# Designing a minibinder against an ABM domain-containing protein

The target is an ABM domain-containing protein from a Nitrososphaerota archaeon.

Target sequence: MSKIQVRAKMKIPFGMLAEYKKYVSEYINRIKEKDSGTLQFDWFISSDKTEVEILEVYASSEAALKHQEYLGELQGIIFKKFGVPYSLTIYGNPSPKLSENIKASKMNVKIFSFLQGLNTP

Starting binder sequence: SEKKLKEAIKAVKKLIKIIKENSKEAKEYRKILEDLLDDLENGNIDDIQYYYLVLIGLIYYVKRKLSDDASVKEALRLIRELIDVLAED

This is the structural model for those sequences.
Amino acid sequence: MSKIQVRAKMKIPFGMLAEYKKYVSEYINRIKEKDSGTLQFDWFISSDKTEVEILEVYASSEAALKHQEYLGELQGIIFKKFGVPYSLTIYGNPSPKLSENIKASKMNVKIFSFLQGLNTP
Amino acid sequence: SEKKLKEAIKAVKKLIKIIKENSKEAKEYRKILEDLLDDLENGNIDDIQYYYLVLIGLIYYVKRKLSDDASVKEALRLIRELIDVLAED
Repeated sequence: MSKIQVRAKMKIPFGMLAEYKKYVSEYINRIKEKDSGTLQFDWFISSDKTEVEILEVYASSEAALKHQEYLGELQGIIFKKFGVPYSLTIYGNPSPKLSENIKASKMNVKIFSFLQGLNTP
Repeated sequence: SEKKLKEAIKAVKKLIKIIKENSKEAKEYRKILEDLLDDLENGNIDDIQYYYLVLIGLIYYVKRKLSDDASVKEALRLIRELIDVLAED
């Protein structure tokens, strides 16, 4: 039942901003079509337009797994074309299955569990 | 290991046979699997994150597009085997 939040940081390769935006638009459109367990998926761009941060919120570990299945091909194409995120951080308590998938992906991931906050998680 | 590599090569070859070139989506997956097969046979696997993500997406494809349960079960087993091989050193 606990939400999974993700923060990803990616560089935009020189000269590829317009093409990058096209893939981002396609990704968002696919989420809108079927991926209801994805509660937030927002790209933010740096002022010099060389980097993006992506803020993701999933309703649960299962929602994150379904997102990965539904978007896996397009996400893979984006990573092959523009590079993998140089920073990937997960906030929450991933289920054992999600944790196994994170390890299998071989991405450089940091995981933080809730400590304290204004609202209960 | 050499044993796990041989098993991975066999698994990719079987997946390619299961996924017929009967749609644009299927042709795209077959091309990626042929690239993976070539990398495995040459012992030079770059882009592990890419292949991992594509294999995860292939699970979704298989569940939607393969019509007989035997082919679905076999494809899912082969995909999991490949993911496990790519996840190990």

All structures and binding outcomes here are computed, and none has been tested by experiment.

## Candidate 1

What is the expected effect of p.Asp47Gln, p.Gly57His and p.Leu86Tyr on binding? Binder Asp47 forms a salt bridge with target Lys80, while binder Gly57 grazes target Glu69, Gly72 and Glu73, and binder Leu86 grazes target Lys106.

Binding is expected to diminish greatly from the start, and no reliable complex emerges. Histidine may crowd the target helix, though the mutations' effects cannot be separated.

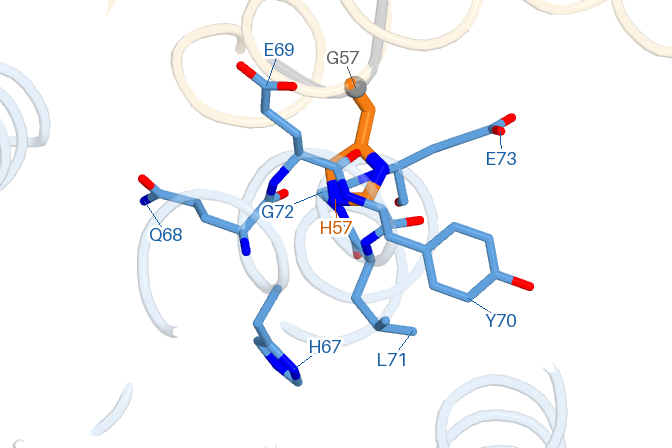
The p.Gly57His variant is overlaid on the earlier pose, with the old residue gray, the new one orange and target residues His67 through Glu73 blue. Throughout, dashed lines are the polar contacts of just the one model drawn; some don't hold up in repeat predictions, and the text doesn't count them.

## Candidate 2

What happens when the binder carries p.Gln49Trp and p.Leu53Thr? Its Gln49 touches target Val84 and Met107 and hydrogen-bonds to the target's Lys106 backbone. Its Leu53 rests against target Gln75, Gly76, Phe79 and Met107.

Binding probably deteriorates sharply, and the binder's placement becomes uncertain. Tryptophan may be too bulky, or threonine too small and polar for this largely hydrophobic patch.

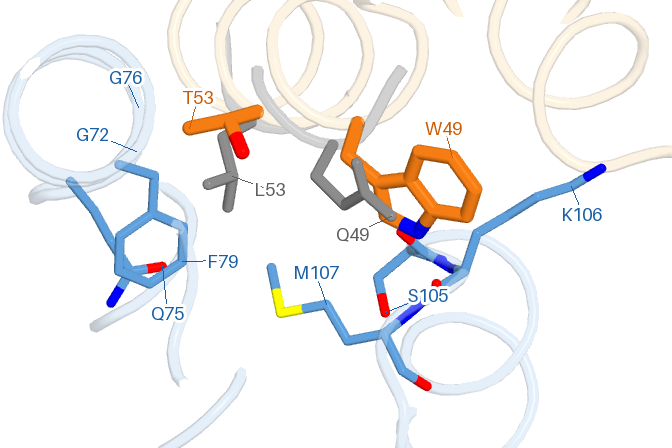
Mutations p.Leu53Thr and p.Gln49Trp are overlaid on the earlier pose near target Phe79, Lys106 and Met107.

## Candidate 3

Can I order p.Tyr60Phe without worrying about losing binding? Binder Tyr60 hydrogen-bonds to target Lys34 and lies against target Glu69 and Tyr70.

No, binding likely drops, with no dependable docking. Phenylalanine lacks tyrosine's hydroxyl, suggesting that the hydrogen bond helps the starting design.

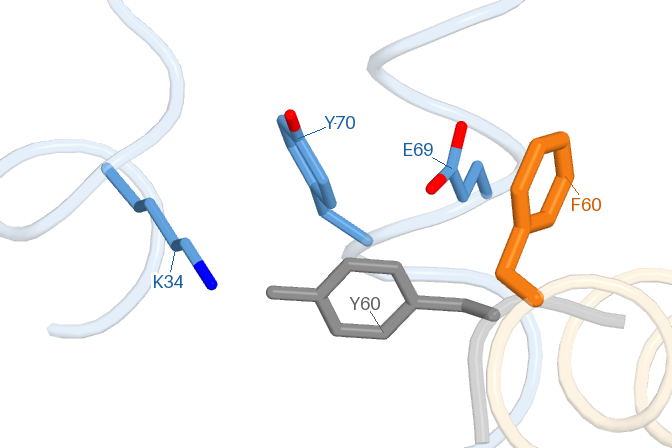
Mutation p.Tyr60Phe appears with target Lys34, Glu69 and Tyr70.

## Candidate 4

Would the p.Tyr50Asn variant outcompete the running best, still the starting design? Binder Tyr50 leans on target Gly76 and Lys80.

No, it is predicted to lose, and its contacts cannot be assigned. Polar asparagine may be a poor partner for the glycine surface and the lysine's hydrocarbon stem.

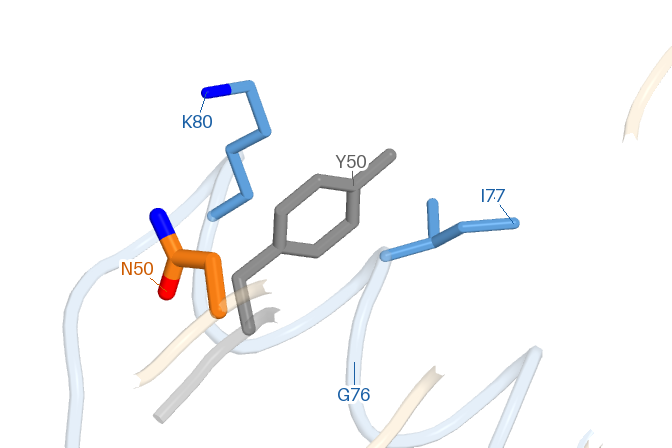
Mutation p.Tyr50Asn is overlaid on the earlier pose beside target Gly76, Ile77 and Lys80.

## Candidate 5

Are p.Ile32His and p.Asp68Asn bad news for binding? Neither binder Ile32, in helix 2, nor binder Asp68, in a loop, touches the target consistently.

No, they are very good news for predicted binding, and both enter the running best. Binder His32 hydrogen-bonds to target Glu73 and nestles against it and target Ile77, while binder Glu25 no longer sits near that like-charged glutamate. Binder Asn68 makes no lasting contact, so histidine is the likelier contributor, although it is not tested alone.

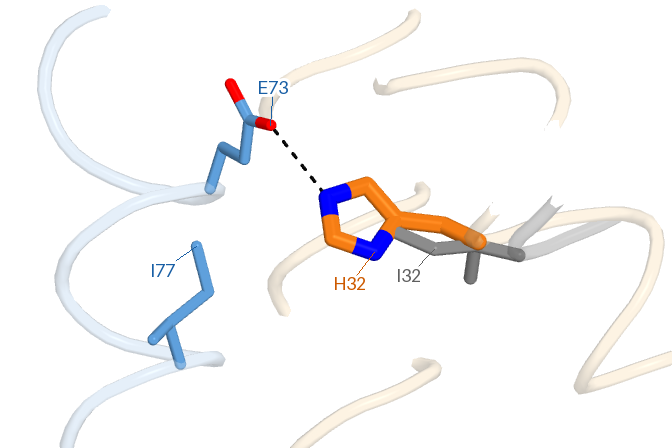
Mutation p.Ile32His appears with target Glu73 and Ile77.

## Candidate 6

What happens to binding in the p.Asp47Gln variant? In the running best, binder loop residue Asp47 only brushes target Lys80.

It likely goes far down, even though binder Gln47 settles against that lysine and the binder's Ala87 backbone gains a hydrogen bond to target Lys106. These contacts do not explain the loss. Aspartate's charge may attract the lysine without close contact.

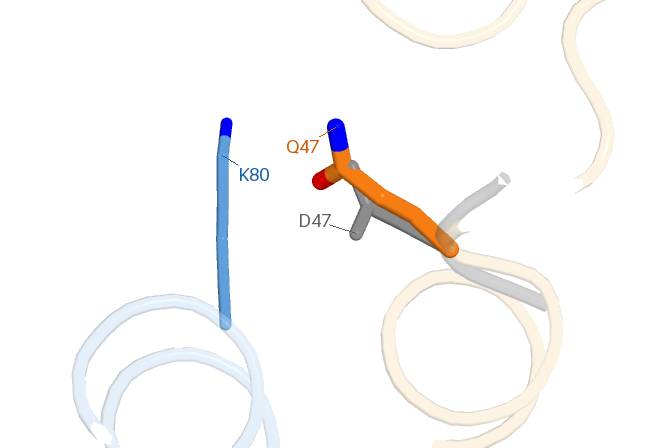
Mutation p.Asp47Gln appears with target Lys80.

## Candidate 7

What effect is expected from p.Tyr29Phe, p.Gln49Ala and p.Glu88Ser? Binder Tyr29 touches target Glu73, and binder Gln49 meets target Val84, Met107 and the Lys106 backbone. The binder's Glu88 backbone hydrogen-bonds to that lysine.

They are expected to diminish binding. Binder Phe29 keeps its contact, but binder Ala49 retains only target Met107. Binder Ser88 merely skims target Lys106, whose hydrogen bond passes to binder Ala87. Alanine may be too short at position 49, though the cause is not isolated.

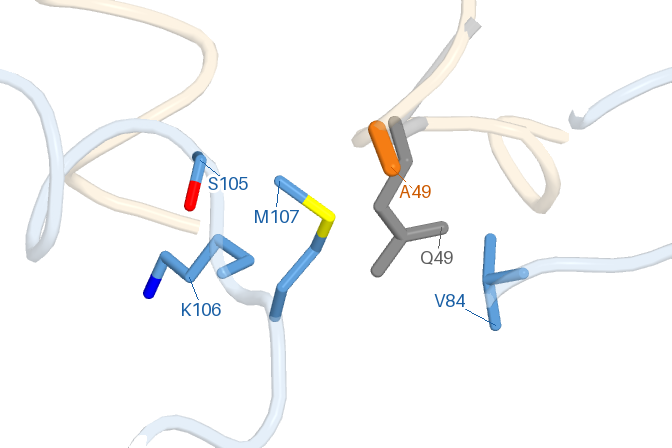
Mutation p.Gln49Ala appears with target Val84, Ser105, Lys106 and Met107.

## Candidate 8

What happens when the binder carries p.Asp47Tyr, p.Val54Lys and p.Tyr60His? Its Asp47 and Val54 lightly touch target Lys80 and Gly72, respectively, and its Tyr60 engages target Lys34, Glu69 and Tyr70.

Binding probably deteriorates greatly, leaving no trustworthy arrangement. Losing the aspartate may hurt, as in candidate 6, and a partly buried lysine could add to the cost.

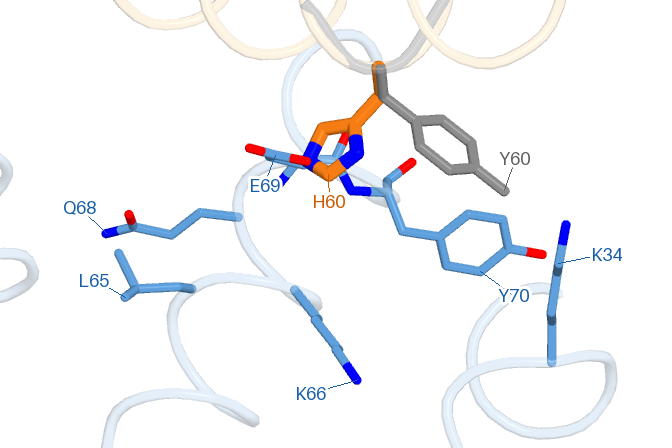
Mutation p.Tyr60His is overlaid on the earlier pose near target Lys34, Glu69 and Tyr70.

## Candidate 9

Can I order p.Leu53Tyr, p.Val54Ile and p.Arg80Glu without losing binding? Binder Leu53 covers target Gln75, Gly76 and Phe79, binder Val54 grazes target Gly72, and binder Arg80 has no consistent target partner.

Yes, predicted binding improves, and all three are carried forward. Binder Tyr53 spans target Gln75, Phe79 and Met107, binder Ile54 reaches target Gly76, and binder Glu80 remains unengaged. Binder Gln49 gains a hydrogen bond to the target's Ser105 backbone, binder Tyr50 meets target Phe79, and binder Lys63 pairs with target Glu69. The larger side chains may together fill the interface better.

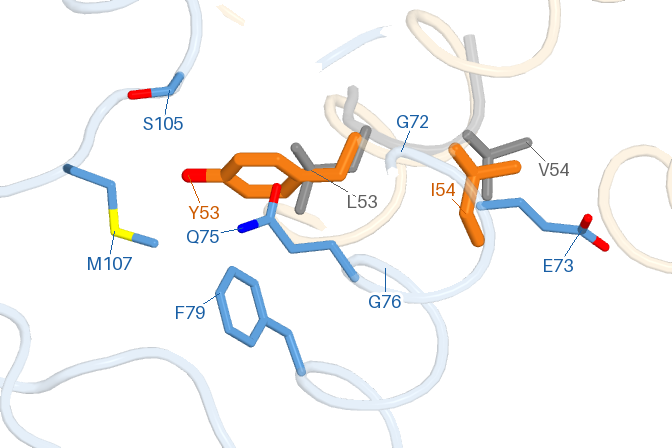
Mutations p.Leu53Tyr and p.Val54Ile appear with target Gln75, Gly76, Phe79 and Met107.

## Candidate 10

Would the p.Glu28Arg variant outcompete the running best? Binder Glu28, in helix 2, sits near the likewise negative target Glu73.

Yes, it is predicted to, and it becomes the running best. Binder Arg28 forms a salt bridge with that glutamate, apparently turning repulsion into attraction.

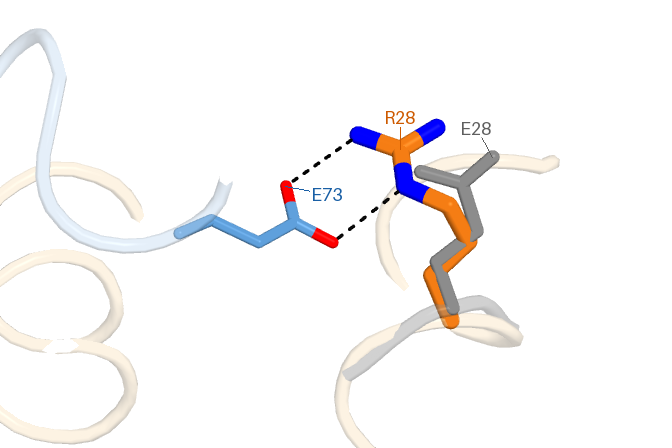
Mutation p.Glu28Arg appears with target Glu73.

## Candidate 11

Is p.Tyr60Gly bad news for binding? Binder Tyr60 still hydrogen-bonds to target Lys34 and rests on target Glu69 and Tyr70.

It is neither good nor bad: predicted binding is about level, and the running best keeps tyrosine. Binder Gly60 hardly reaches target Glu69, but binder Arg28 and Lys63 draw against target Glu73 and Glu69, respectively. These contacts may compensate, making the tyrosine less important than it seems in candidate 3.

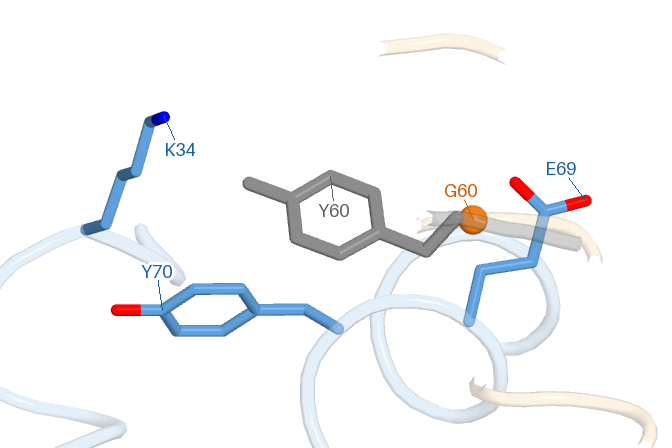
Mutation p.Tyr60Gly appears with target Lys34, Glu69 and Tyr70.

## Candidate 12

What happens to binding with p.Gln49Ile, p.Tyr50Asp and p.Tyr53Trp? Binder Gln49 touches target Val84 and hydrogen-bonds to the target backbone at Ser105 and Lys106. Binder Tyr50 covers target Gly76, Phe79 and Lys80, and binder Tyr53 covers target Gln75, Phe79 and Met107.

It likely falls steeply. Binder Ile49 touches target Ser105 and Lys106 without hydrogen bonds, and binder Asp50 keeps only target Lys80. These losses may outweigh binder Trp53's added reach to target Gln68 and Ser105.

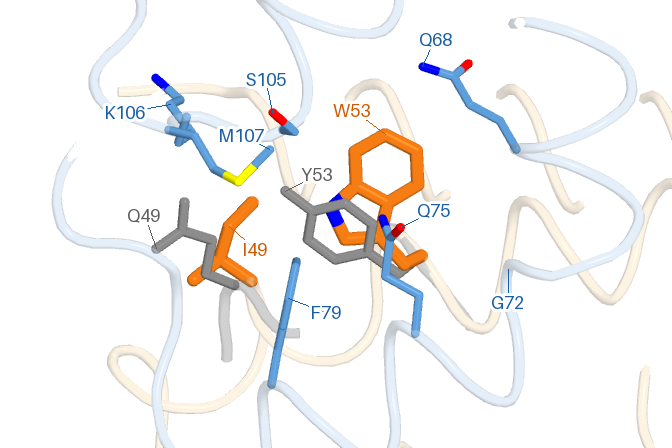
Mutations p.Tyr53Trp and p.Gln49Ile appear with target Gln68, Phe79, Ser105 and Lys106.

## Candidate 13

What is the expected effect of p.Tyr53Leu, p.Ile59Met and p.Asp89Ala? Binder Tyr53 lies against target Gln75, Phe79 and Met107, binder Ile59 brushes target Glu69, and binder Asp89 forms a salt bridge with target Lys106.

Binding is expected to diminish. Binder Leu53 still covers the patch, binder Met59 has no lasting contact, and binder Ala89 holds target Lys106 through a backbone hydrogen bond instead. Binder Tyr51 gains a hydrogen bond to target Lys80, but binder Gln49 loses its hydrogen bonds and binder Lys63 its salt bridge. The thinner polar network may explain the decline.

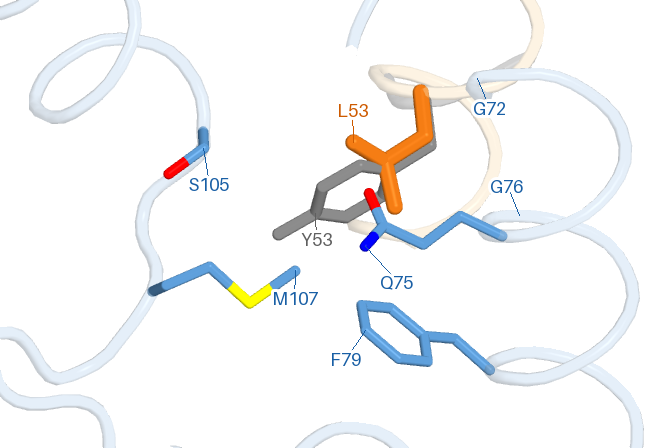
Mutation p.Tyr53Leu appears with target Gly72, Gln75, Gly76, Phe79 and Met107.

## Candidate 14

What happens when the binder carries p.Gln49Tyr, p.Tyr52Ser and p.Gly57Lys? Its Gln49 engages target Val84, Ser105 and Lys106. Its Tyr52 hydrogen-bonds to the target's Asn101 backbone and touches target Ala104 and Ser105, while its Gly57 skims target Glu69, Gly72 and Glu73.

Binding probably deteriorates severely, and no convincing complex forms. Crowding at binder positions 49 and 57, or loss of the ring at 52, could be responsible.

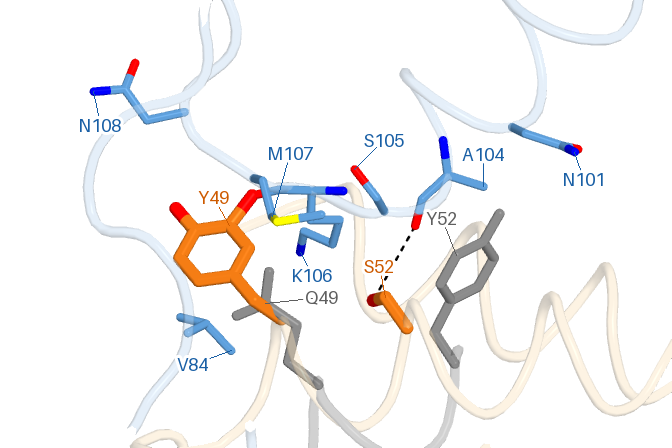
Mutations p.Gln49Tyr and p.Tyr52Ser appear with target Val84, Asn101, Ala104 and Ser105.

## Candidate 15

Can I order p.Tyr50Glu, p.Gly57Ala and p.Ala87Ile without losing binding? Binder Tyr50 rests on target Gly76, Phe79 and Lys80, binder Gly57 grazes the target helix around Gly72, and binder Ala87 touches target Ala104.

No, binding likely drops a long way. Binder Glu50 loses target Gly76, binder Ala57 presses on target Gly72 and Glu73, and binder Ile87 keeps target Ala104. Hydrogen bonds from binder Gln49 and Tyr60 disappear. Even a methyl group at position 57 may shift the helices, though the glutamate could also be responsible.

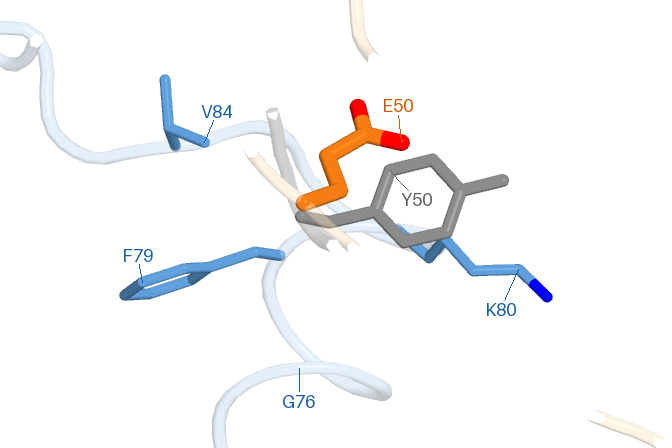
Mutation p.Tyr50Glu appears with target Gly76, Phe79, Lys80 and Val84.

## Candidate 16

Would a variant with p.Arg28Leu, p.His32Tyr and p.Tyr53Asn outcompete the running best? Binder Arg28 and His32 both engage target Glu73, the histidine also touching target Ile77. Binder Tyr53 covers target Gln75, Phe79 and Met107.

No, it is predicted to lose by a wide margin, with no well-defined placement. It plausibly gives up both charge pairing and aromatic packing.

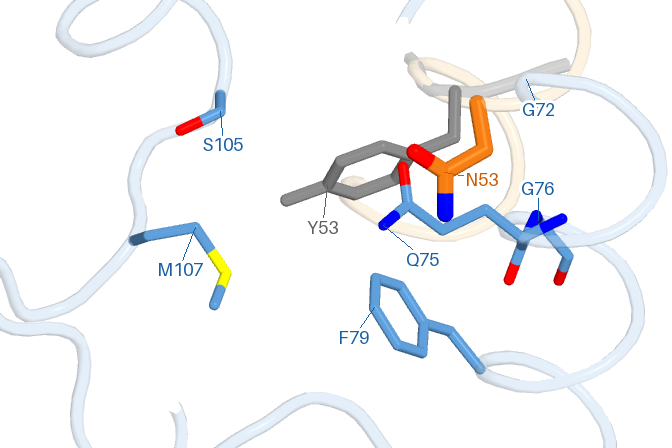
Mutation p.Tyr53Asn is overlaid on the earlier pose near target Gln75, Phe79 and Met107.

## Candidate 17

Are p.Gln49Thr, p.Tyr50Ala and p.Ile56Leu bad news for binding? Binder Gln49 engages target Val84, Ser105 and Lys106, binder Tyr50 covers target Gly76, Phe79 and Lys80, and binder Ile56 touches target Gln68 and Glu69.

No, they are good news for predicted binding, and all three are kept. Binder Thr49 fits against target Phe79, Val84 and Met107 and retains the hydrogen bond to the target's Ser105 backbone. Binder Ala50 keeps the tyrosine's partners, while binder Leu56 keeps only target Gln68. Binder Asp47 and Tyr51 close in on target Lys80, the tyrosine adding a hydrogen bond, although binder Asp89 loses its salt bridge. Smaller residues at 49 and 50 may allow a closer fit, but no mutation is isolated.

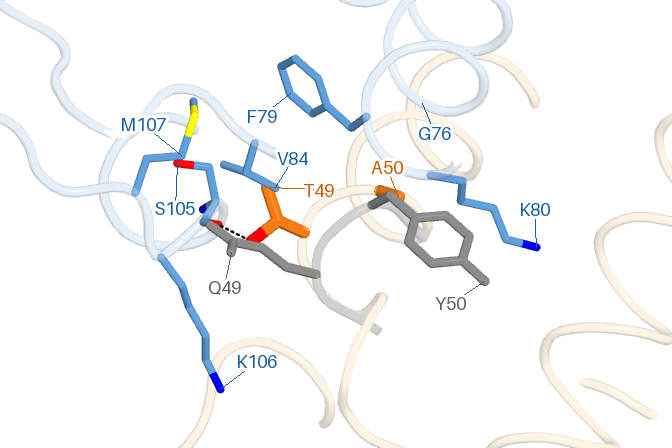
Mutations p.Gln49Thr and p.Tyr50Ala appear with target Gly76, Phe79, Lys80, Val84 and Met107.

## Which design is best overall?

Candidate 17 is, with far better predicted binding than the start. It combines the mutations of candidates 5, 9, 10 and 17.

Final sequence: SEKKLKEAIKAVKKLIKIIKENSKEAKRYRKHLEDLLDDLENGNIDDITAYYYILLGLIYYVKRKLSNDASVKEALRLIEELIDVLAED

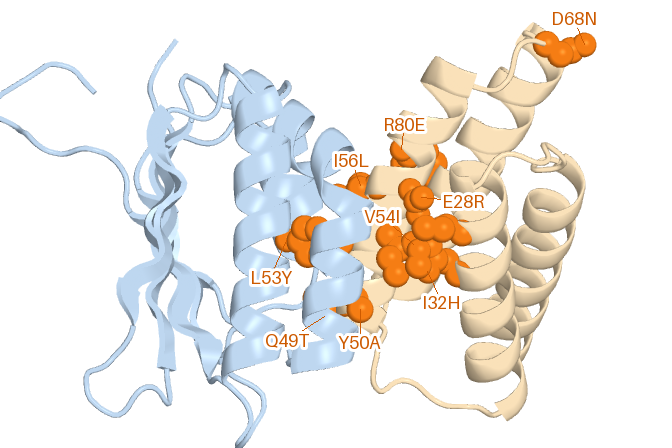
The whole final complex shows the target in pale blue and the binder in pale orange, with side chains that differ from the start as orange spheres.

## What does this target want from a binder?

The predictions favor a snug fit between binder helix 3 and the target surface around Gly76, Phe79 and Met107. The favored binder combination has a compact hydrogen-bonding residue at 49, a small nonpolar one at 50, tyrosines at 51, 52 and 53, and aliphatic side chains at 54 and 56. Much of this evidence comes from mutations made together.

They also favor complementary partners for the target's charges. Target Glu73 suits a positive residue at binder position 28 and a hydrogen-bonding histidine at 32, while target Glu69 pairs with binder Lys63. Target Lys80 suits nearby acids, with binder Asp35 forming a salt bridge and binder Asp47 alongside.

The predictions argue against an acid at binder position 28, replacing binder Asp47, and asparagine or acids at 50. Variants with aromatic residues at 49, small polar ones at 53 or a replacement for glycine at 57 also fare poorly, though always alongside other mutations. Binder Tyr60 depends on context: its hydroxyl appears useful in the starting design, yet a later design sheds the whole side chain with little predicted change.